# Substitutions in a nanobody against a Flavobacterium DUF6265 protein

The target is a DUF6265 domain-containing protein from Flavobacterium.

Target sequence: MKKTIMLFGVLALISCQNKSDKQFEKLEKMNWLIGQWENTTPEGYLTEIWTKTNDSTFSGQTYFIINKKDTVHNESIVLTQVNDDLIYRPTVKGQNNDEPVDFKLTSEAENNFAFENPKHDYPQKIVYKKVNEKSLVATISGKQQGKPSTESYPMQKK

Starting nanobody, numbered sequentially rather than by an antibody scheme: QVQLQESGGGSVQAGGSLKLSCAASGRSLGAYAMGWFRQAPGQDREFVATINIIGSTDYADSVKGRFTISRDNAKNTGYLQMNSLKPEDTAVYYCAAKKRFPGSIYDNADYWGQGTQVTVSS

The predicted pose of the binder on its target:
Amino acid sequence: MKKTIMLFGVLALISCQNKSDKQFEKLEKMNWLIGQWENTTPEGYLTEIWTKTNDSTFSGQTYFIINKKDTVHNESIVLTQVNDDLIYRPTVKGQNNDEPVDFKLTSEAENNFAFENPKHDYPQKIVYKKVNEKSLVATISGKQQGKPSTESYPMQKK
Amino acid sequence: QVQLQESGGGSVQAGGSLKLSCAASGRSLGAYAMGWFRQAPGQDREFVATINIIGSTDYADSVKGRFTISRDNAKNTGYLQMNSLKPEDTAVYYCAAKKRFPGSIYDNADYWGQGTQVTVSS
């Protein structure tokens, strides 16, 4: 009888571990982002490549290439879930002393994934909208020196 | 180090057109947001137009619909097409560059040209 109680306690621990199987649910809602995305403009070629690093983290890499060969923007992104928070953490070479800036997920309604940092200079908001499996729109917005600004970058999955 | 040199200024009758150029040397301009500013005698320097590295543009209300900013990364050059010129457009025009993306230039920049005079007579 005393040993049976101990076995029931072990099963309760297994049940708690099964609850933790959903601990990265917010990141998993963005599994569609994995792959290579692109957009060509008269000014150049924009590409963003997302890979899964582990169960809690995606890695993104953004390039803007002009004259078909010159990379003029290089940004790395860590998208990671820590507890209930999904964090979008870009690092841009030559900005912020090469230090990352954290944006926290604030909304995930209707395939709109909004990340915000109200204390950042610009942008204060970054939105990834899943339009369909092959199409997204990335929107950055906020105030630049008191002026409201919005920039939208449609991308297609390669 | 980016060095900027404006050209294309001059005198024109009201209603005329001019195209300003901003030639860059030292570094690729395509890594930089660009802007045009102007300063009339006795006035503060004012924002005219800006273009970011991906080609998104914005304009002061006073020039919207008349001026067009553009860039040609292969020539390392920015442009300001000025149409329907008015006497109040008379100023020294400066081009500016700032290493900034996302975002653009509205009041300050890292590099400035020396300016080119635009005079619009009635």

All structures and binding effects described here are computed predictions, not laboratory measurements.

## A31R/G55S

In the nanobody, A31 of CDR1 rests against target V72, and G55 of CDR2 grazes target E43. What happens when both become larger and polar?

Result: The pair is predicted to impair binding, so the starting sequence remains the working design. R31 keeps the V72 contact and forms a salt bridge with target D70, while S55 hydrogen-bonds to E43. However, framework residues R71 and N73 lose their contacts with E43, and binder I54 loses target L46. These losses may outweigh the gains.

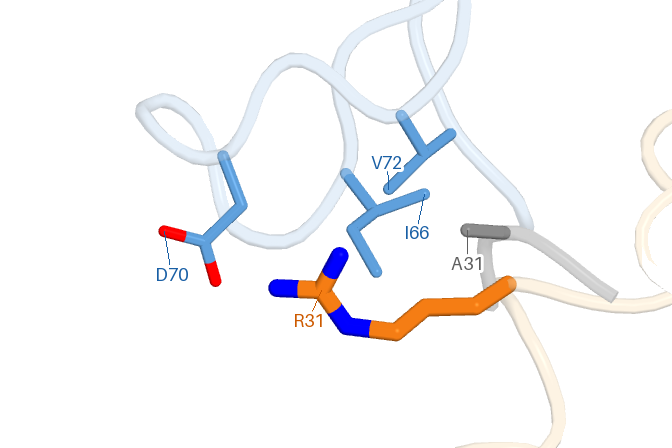
A31R beside target I66, D70 and V72, with the old side chain gray, the new one orange and target residues blue. Only one of the repeated predictions is pictured each time, with dashes for its possible hydrogen bonds; the text follows the consensus of the predictions, so the two can differ.

## S28Y/F101M

S28 in CDR1 only brushes target I66. F101 in CDR3 lies against target H73 and Y153, and its backbone hydrogen-bonds to target Q95. How do tyrosine at 28 and methionine at 101 fare?

Result: This variant is predicted to impair binding severely and is dropped. It has no reliable modelled pose. Losing the F101 ring is a plausible cause, but the two substitutions cannot be separated.

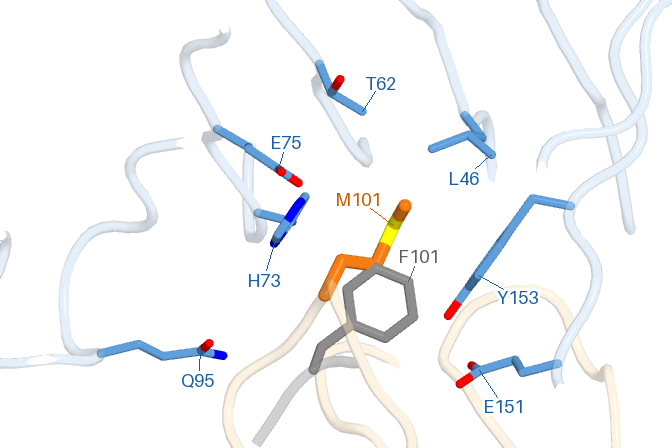
F101M among target residues including H73, Q95 and Y153.

## G103F

G103 in CDR3 makes a backbone hydrogen bond to target E151. What does adding a phenylalanine side chain do?

Result: Binding is predicted to be greatly impaired, and the working design is unchanged. The nanobody cannot be placed with confidence, so no contacts explain why phenylalanine does poorly in this sequence.

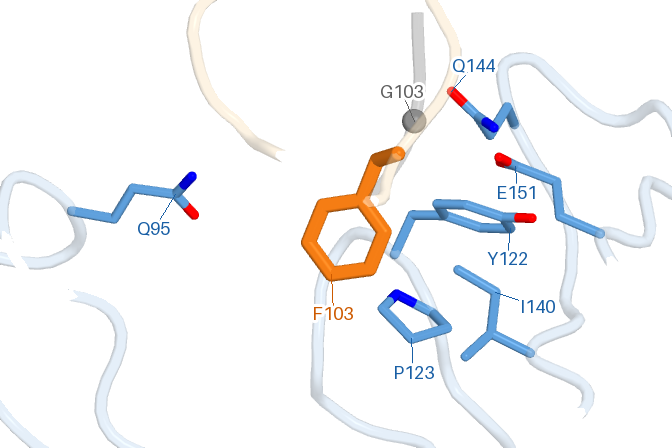
G103F with target Y122, Q144 and E151 among its neighbours.

## D107H

D107 in CDR3 touches and hydrogen-bonds to Q145, in a target loop. Can histidine take its place?

Result: D107H is predicted to impair binding and is set aside. Its ring contacts target Q144 and Q145, but the hydrogen bond is gone. That polar pairing probably matters more than the extra surface.

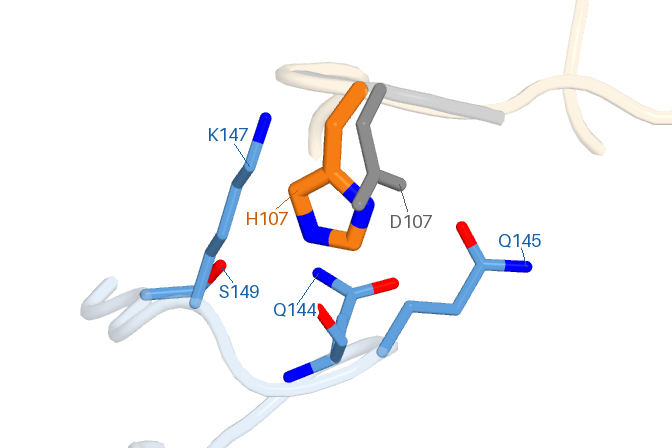
D107H near target Q144, Q145 and K147, with the old binder laid onto the new pose.

## S28N/P102L

Binder S28 sits just within reach of target I66, and P102 in CDR3 leans on target I140. What follows from asparagine and leucine at these positions?

Result: The prediction is impaired binding, and neither substitution is kept. N28 packs against I66, L102 contacts target E75 as well as I140, and binder F101 and S104 gain interactions. These gains do not explain the outcome, though placing a nonpolar leucine beside charged E75 could carry a cost.

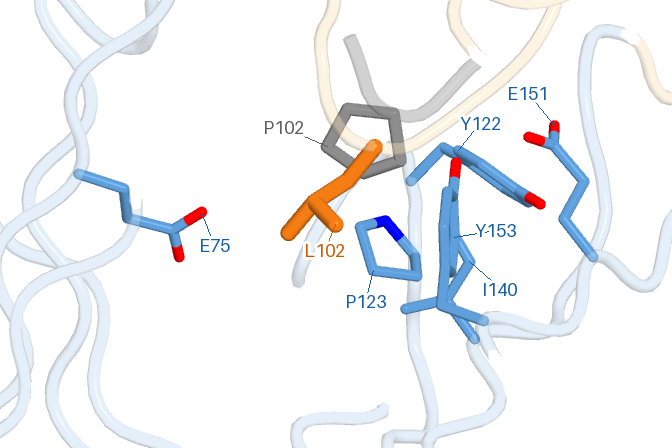
P102L with target E75, I140 and Y153 nearby.

## G30S/I53F

G30 in CDR1 skims target I66 and V72, while I53 in CDR2 packs against target F64. How does the interface respond to serine at 30 and an aromatic ring at 53?

Result: Together they are predicted to impair binding sharply, and both are discarded. No dependable pose emerges. Crowding near F64 is one possibility, and the loss of glycine's backbone freedom is another.

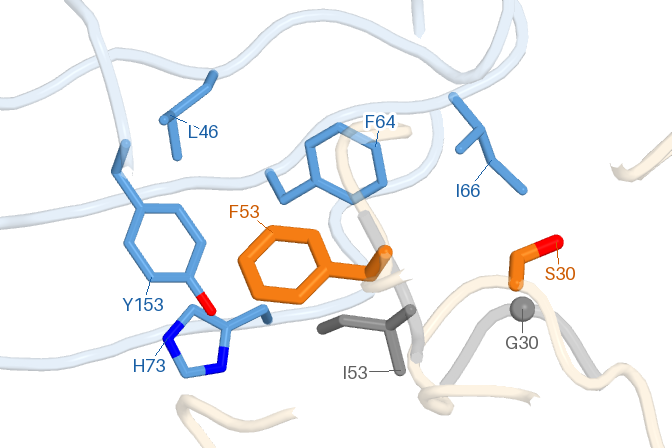
I53F and G30S near target F64, I66 and H73.

## I54M/P102Y

I54 in CDR2 meets a hydrophobic patch formed by L46, F64 and Y153 on the target's strands, and binder P102 touches target I140. What do methionine at 54 and tyrosine at 102 change?

Result: The pair is predicted to improve binding and becomes the working design. M54 covers the same patch. Y102 keeps I140, reaches target H73 and E75, and hydrogen-bonds to E75. Elsewhere, binder R71 forms a salt bridge with target E43 and binder Y106 engages target Q145, although F101 loses target Y153.

Tyrosine plausibly suits this mixed surface, offering a ring to I140 and, unlike leucine, a hydroxyl to E75. Still, neither substitution can be credited alone.

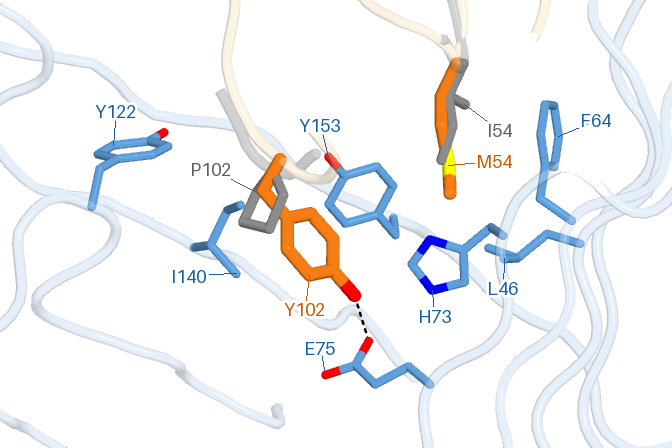
P102Y and I54M with target L46, F64, H73, E75, I140 and Y153.

## G55V

Binder G55 makes only glancing contact with target E43. What if it becomes valine?

Result: G55V is predicted to impair binding, so glycine stays. V55 presses against E43, and the salt bridge from binder R71 disappears, as do backbone hydrogen bonds from binder Y106 and D107 to target Q145. The serine variant also lost framework contacts with E43, suggesting that a side chain here competes for that residue.

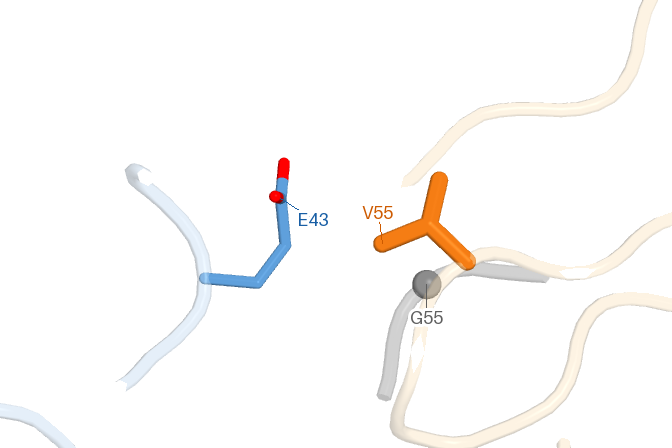
G55V next to target E43.

## I53V

Binder I53 rests on target F64. Does shortening it by one carbon matter?

Result: Valine is predicted to improve binding and joins the working design. V53 still contacts F64, and binder N52 gains a hydrogen bond to target Y153, while the R71 salt bridge is lost. The smaller hydrophobic side chain may let CDR2 settle more comfortably, which would also fit the poor showing of the I53F-containing variant.

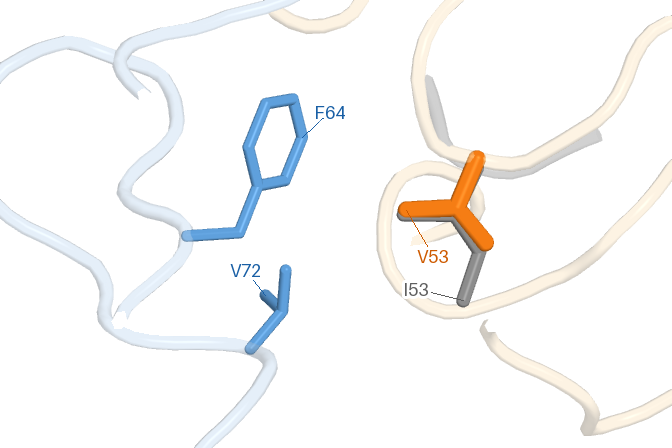
I53V beside target F64 and V72.

## G103W

In the working design, G103 only lightly touches target Y122, Q144 and E151. What does tryptophan do here?

Result: Binding is predicted to improve, and G103W is carried forward. W103 packs against target Q145. Binder R100 gains contact with target Q95 and a hydrogen bond to the backbone of target Y122, and the F101 backbone bonds to Q95. The bond from N52 to Y153 and the packing of Y102 against E75 are lost.

Size alone cannot explain both this and G103F. The intervening substitutions may have changed how CDR3 sits, or tryptophan may suit the glutamine-rich loop better.

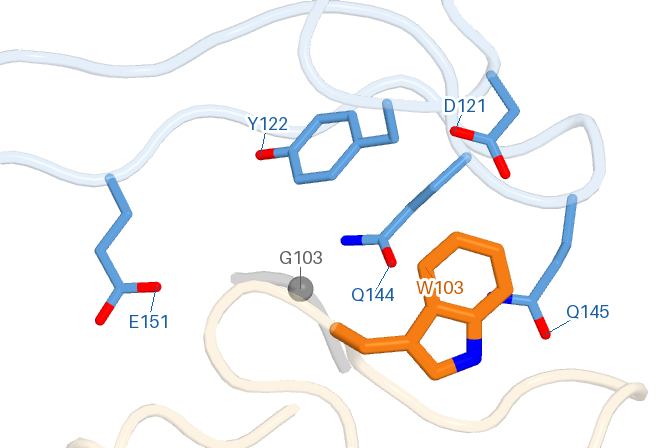
G103W with target Y122, Q144, Q145 and E151.

## R100N

R100 in CDR3 forms a salt bridge with target D121, touches target Q95 and hydrogen-bonds to the backbone of target Y122. What is the effect of a short, neutral asparagine?

Result: Predicted binding is essentially unchanged, and R100 is retained. N100 hardly reaches Q95, but binder W103 now bonds to the Y122 backbone. That may compensate, and salt bridges often contribute little when exposed to water.

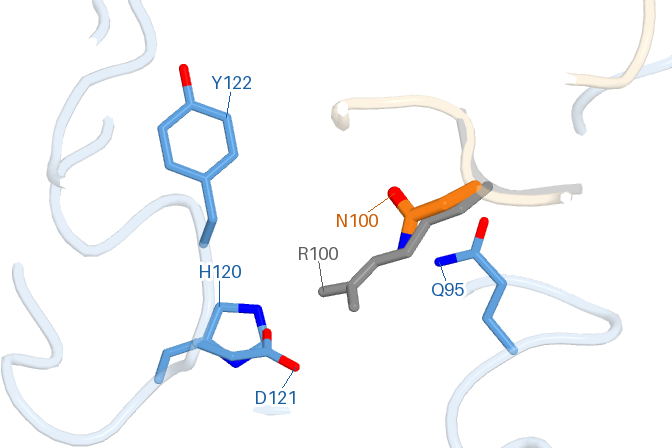
R100N near target Q95, H120, D121 and Y122.

## N52R

N52 in CDR2 hydrogen-bonds to target E151. How does a positive charge fare opposite this glutamate?

Result: N52R is predicted to leave binding about the same and is not adopted. R52 makes a salt bridge with E151 and a hydrogen bond to target S149. Other contacts appear too, but binder S104 and Y106 lose their backbone bonds to target Q145, so gains and losses may cancel.

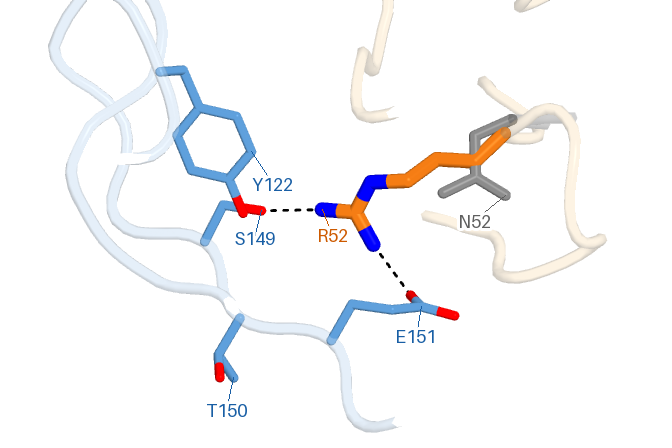
N52R with target S149, T150 and E151.

## S104N

S104 in CDR3 hydrogen-bonds through its backbone to target Q144 and Q145. Does asparagine make a difference?

Result: No clear change in binding is predicted, so serine stays. N104 makes the same backbone bonds, which probably explains the tolerance, even though binder D58 loses a salt bridge with target K147 and binder N108 lets go of Q145.

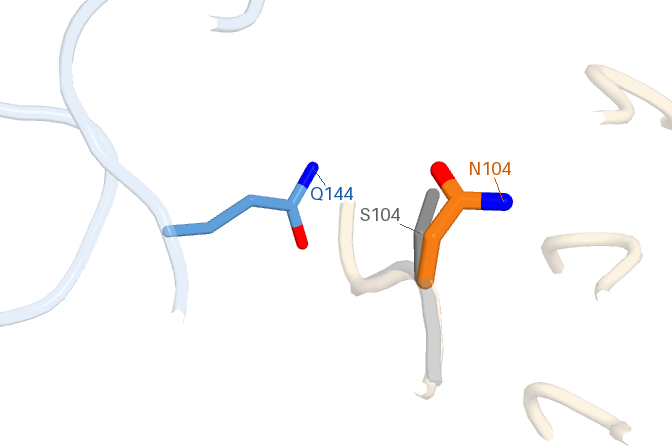
S104N beside target Q144.

## F101Y

Binder F101 now lies against target F64 and H73, with its backbone bonded to target Q95. What comes of adding a hydroxyl to the ring?

Result: F101Y is predicted to impair binding severely and is rejected. The ring still meets F64 and H73, but the Q95 bond is lost. Binder R100 also parts from Q95, and Y106 from target Q145. The hydroxyl may lack room or a partner, shifting CDR3.

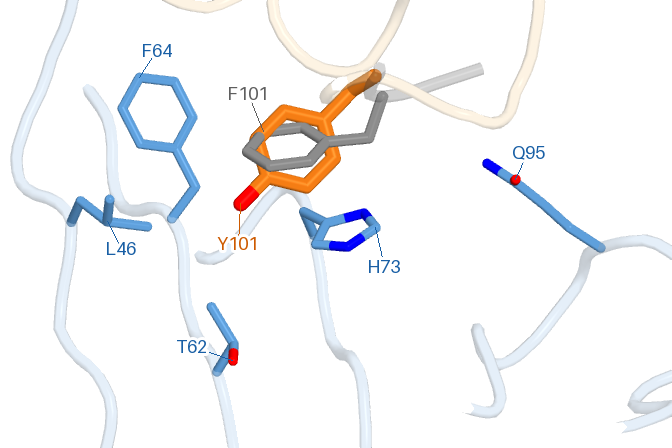
F101Y among target L46, T62, F64, H73 and Q95.

## S56T

S56 in CDR2 scarcely contacts target E151. What does threonine's extra methyl group bring?

Result: Binding is predicted to hold steady, and the working design keeps serine. T56 touches and hydrogen-bonds to E151, but the new bond may merely replace one with water.

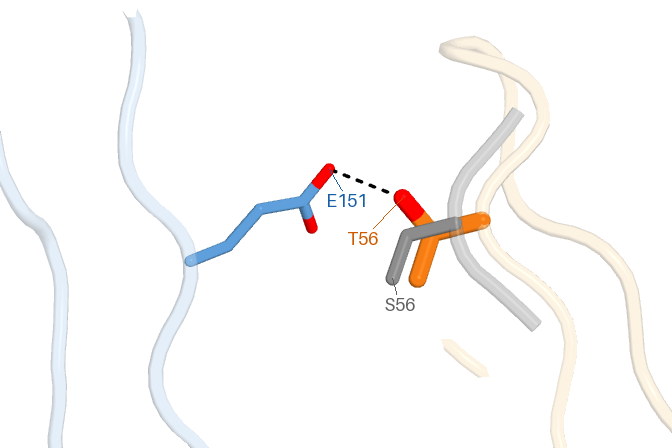
S56T next to target E151.

## M54L/Y102F

Binder M54 covers target L46, F64 and Y153. Binder Y102 hydrogen-bonds to target E75 and rests on I140 and Y153. Are leucine and phenylalanine equivalent to them?

Result: The pair is predicted to impair binding greatly, so M54 and Y102 remain. There is no trustworthy pose to inspect. Phenylalanine lacks the hydroxyl that bonds to E75, and branched leucine may fit less well than flexible methionine; either could be responsible.

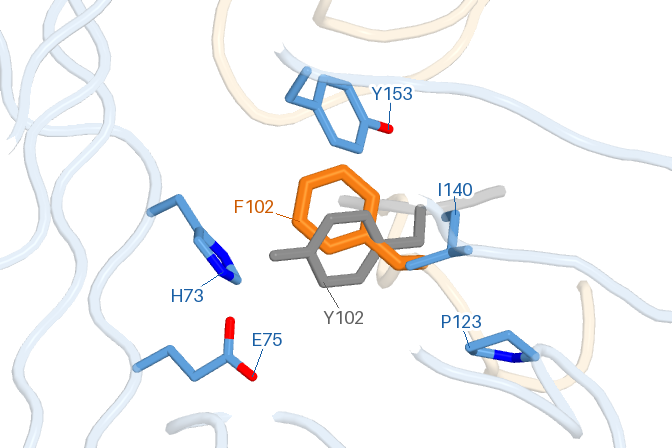
Y102F near target E75, I140 and Y153, with the variant laid onto the earlier design's pose.

## F101D

The ring of binder F101 contacts target F64 and H73. How does a small, negatively charged aspartate compare?

Result: A large impairment of binding is predicted, with no reliable pose, and F101 stays. Aspartate probably gives up the ring's packing while bringing charge into a largely nonpolar site.

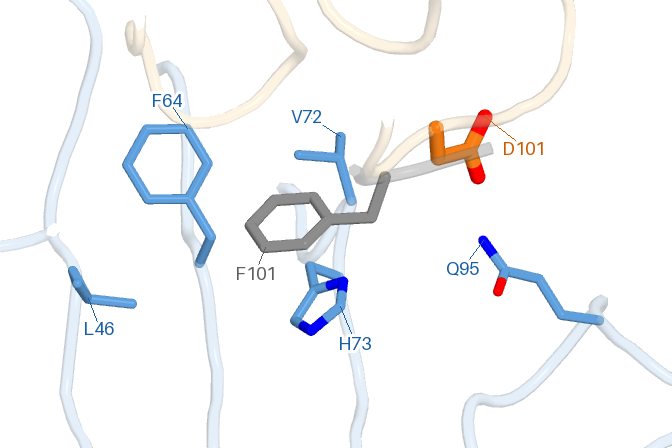
F101D with target L46, F64, V72, H73 and Q95.

## The final design

The best design carries I53V/I54M/P102Y/G103W and is predicted to bind far better than the starting nanobody, with a confidently modelled interface.

Final sequence: QVQLQESGGGSVQAGGSLKLSCAASGRSLGAYAMGWFRQAPGQDREFVATINVMGSTDYADSVKGRFTISRDNAKNTGYLQMNSLKPEDTAVYYCAAKKRFYWSIYDNADYWGQGTQVTVSS

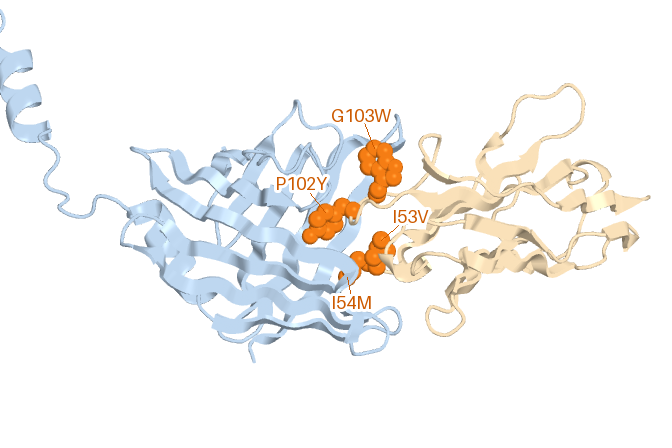
The final complex, with the target pale blue, the binder pale orange and side chains that differ from the start as orange spheres.

## What this target wants from a binder

The predictions favor a closely fitted hydrophobic core on the target's strands. Binder position 53 does best with a small nonpolar side chain against target F64, while M54 spans target L46, F64 and Y153. Position 101 favors phenylalanine against target F64 and H73. Y102 offers a ring to target I140 and a hydroxyl to target E75, although its benefit is never separated from that of M54.

Around this core, the predictions favor keeping CDR3 close to target Q144 and Q145, through tryptophan at 103 in this sequence, aspartate at 107, and backbone bonds from binder positions 104 and 106 to 108. Glycine at 55 appears to leave target E43 available to framework R71 and N73.

The things to avoid are replacing F101, adding a side chain at 55 and, on weaker evidence, adding bulk at 53 or removing the Y102 hydroxyl. Binder positions 52, 56, 100 and 104 tolerate the polar substitutions tried, but an extra hydrogen bond or salt bridge there does not by itself improve predicted binding.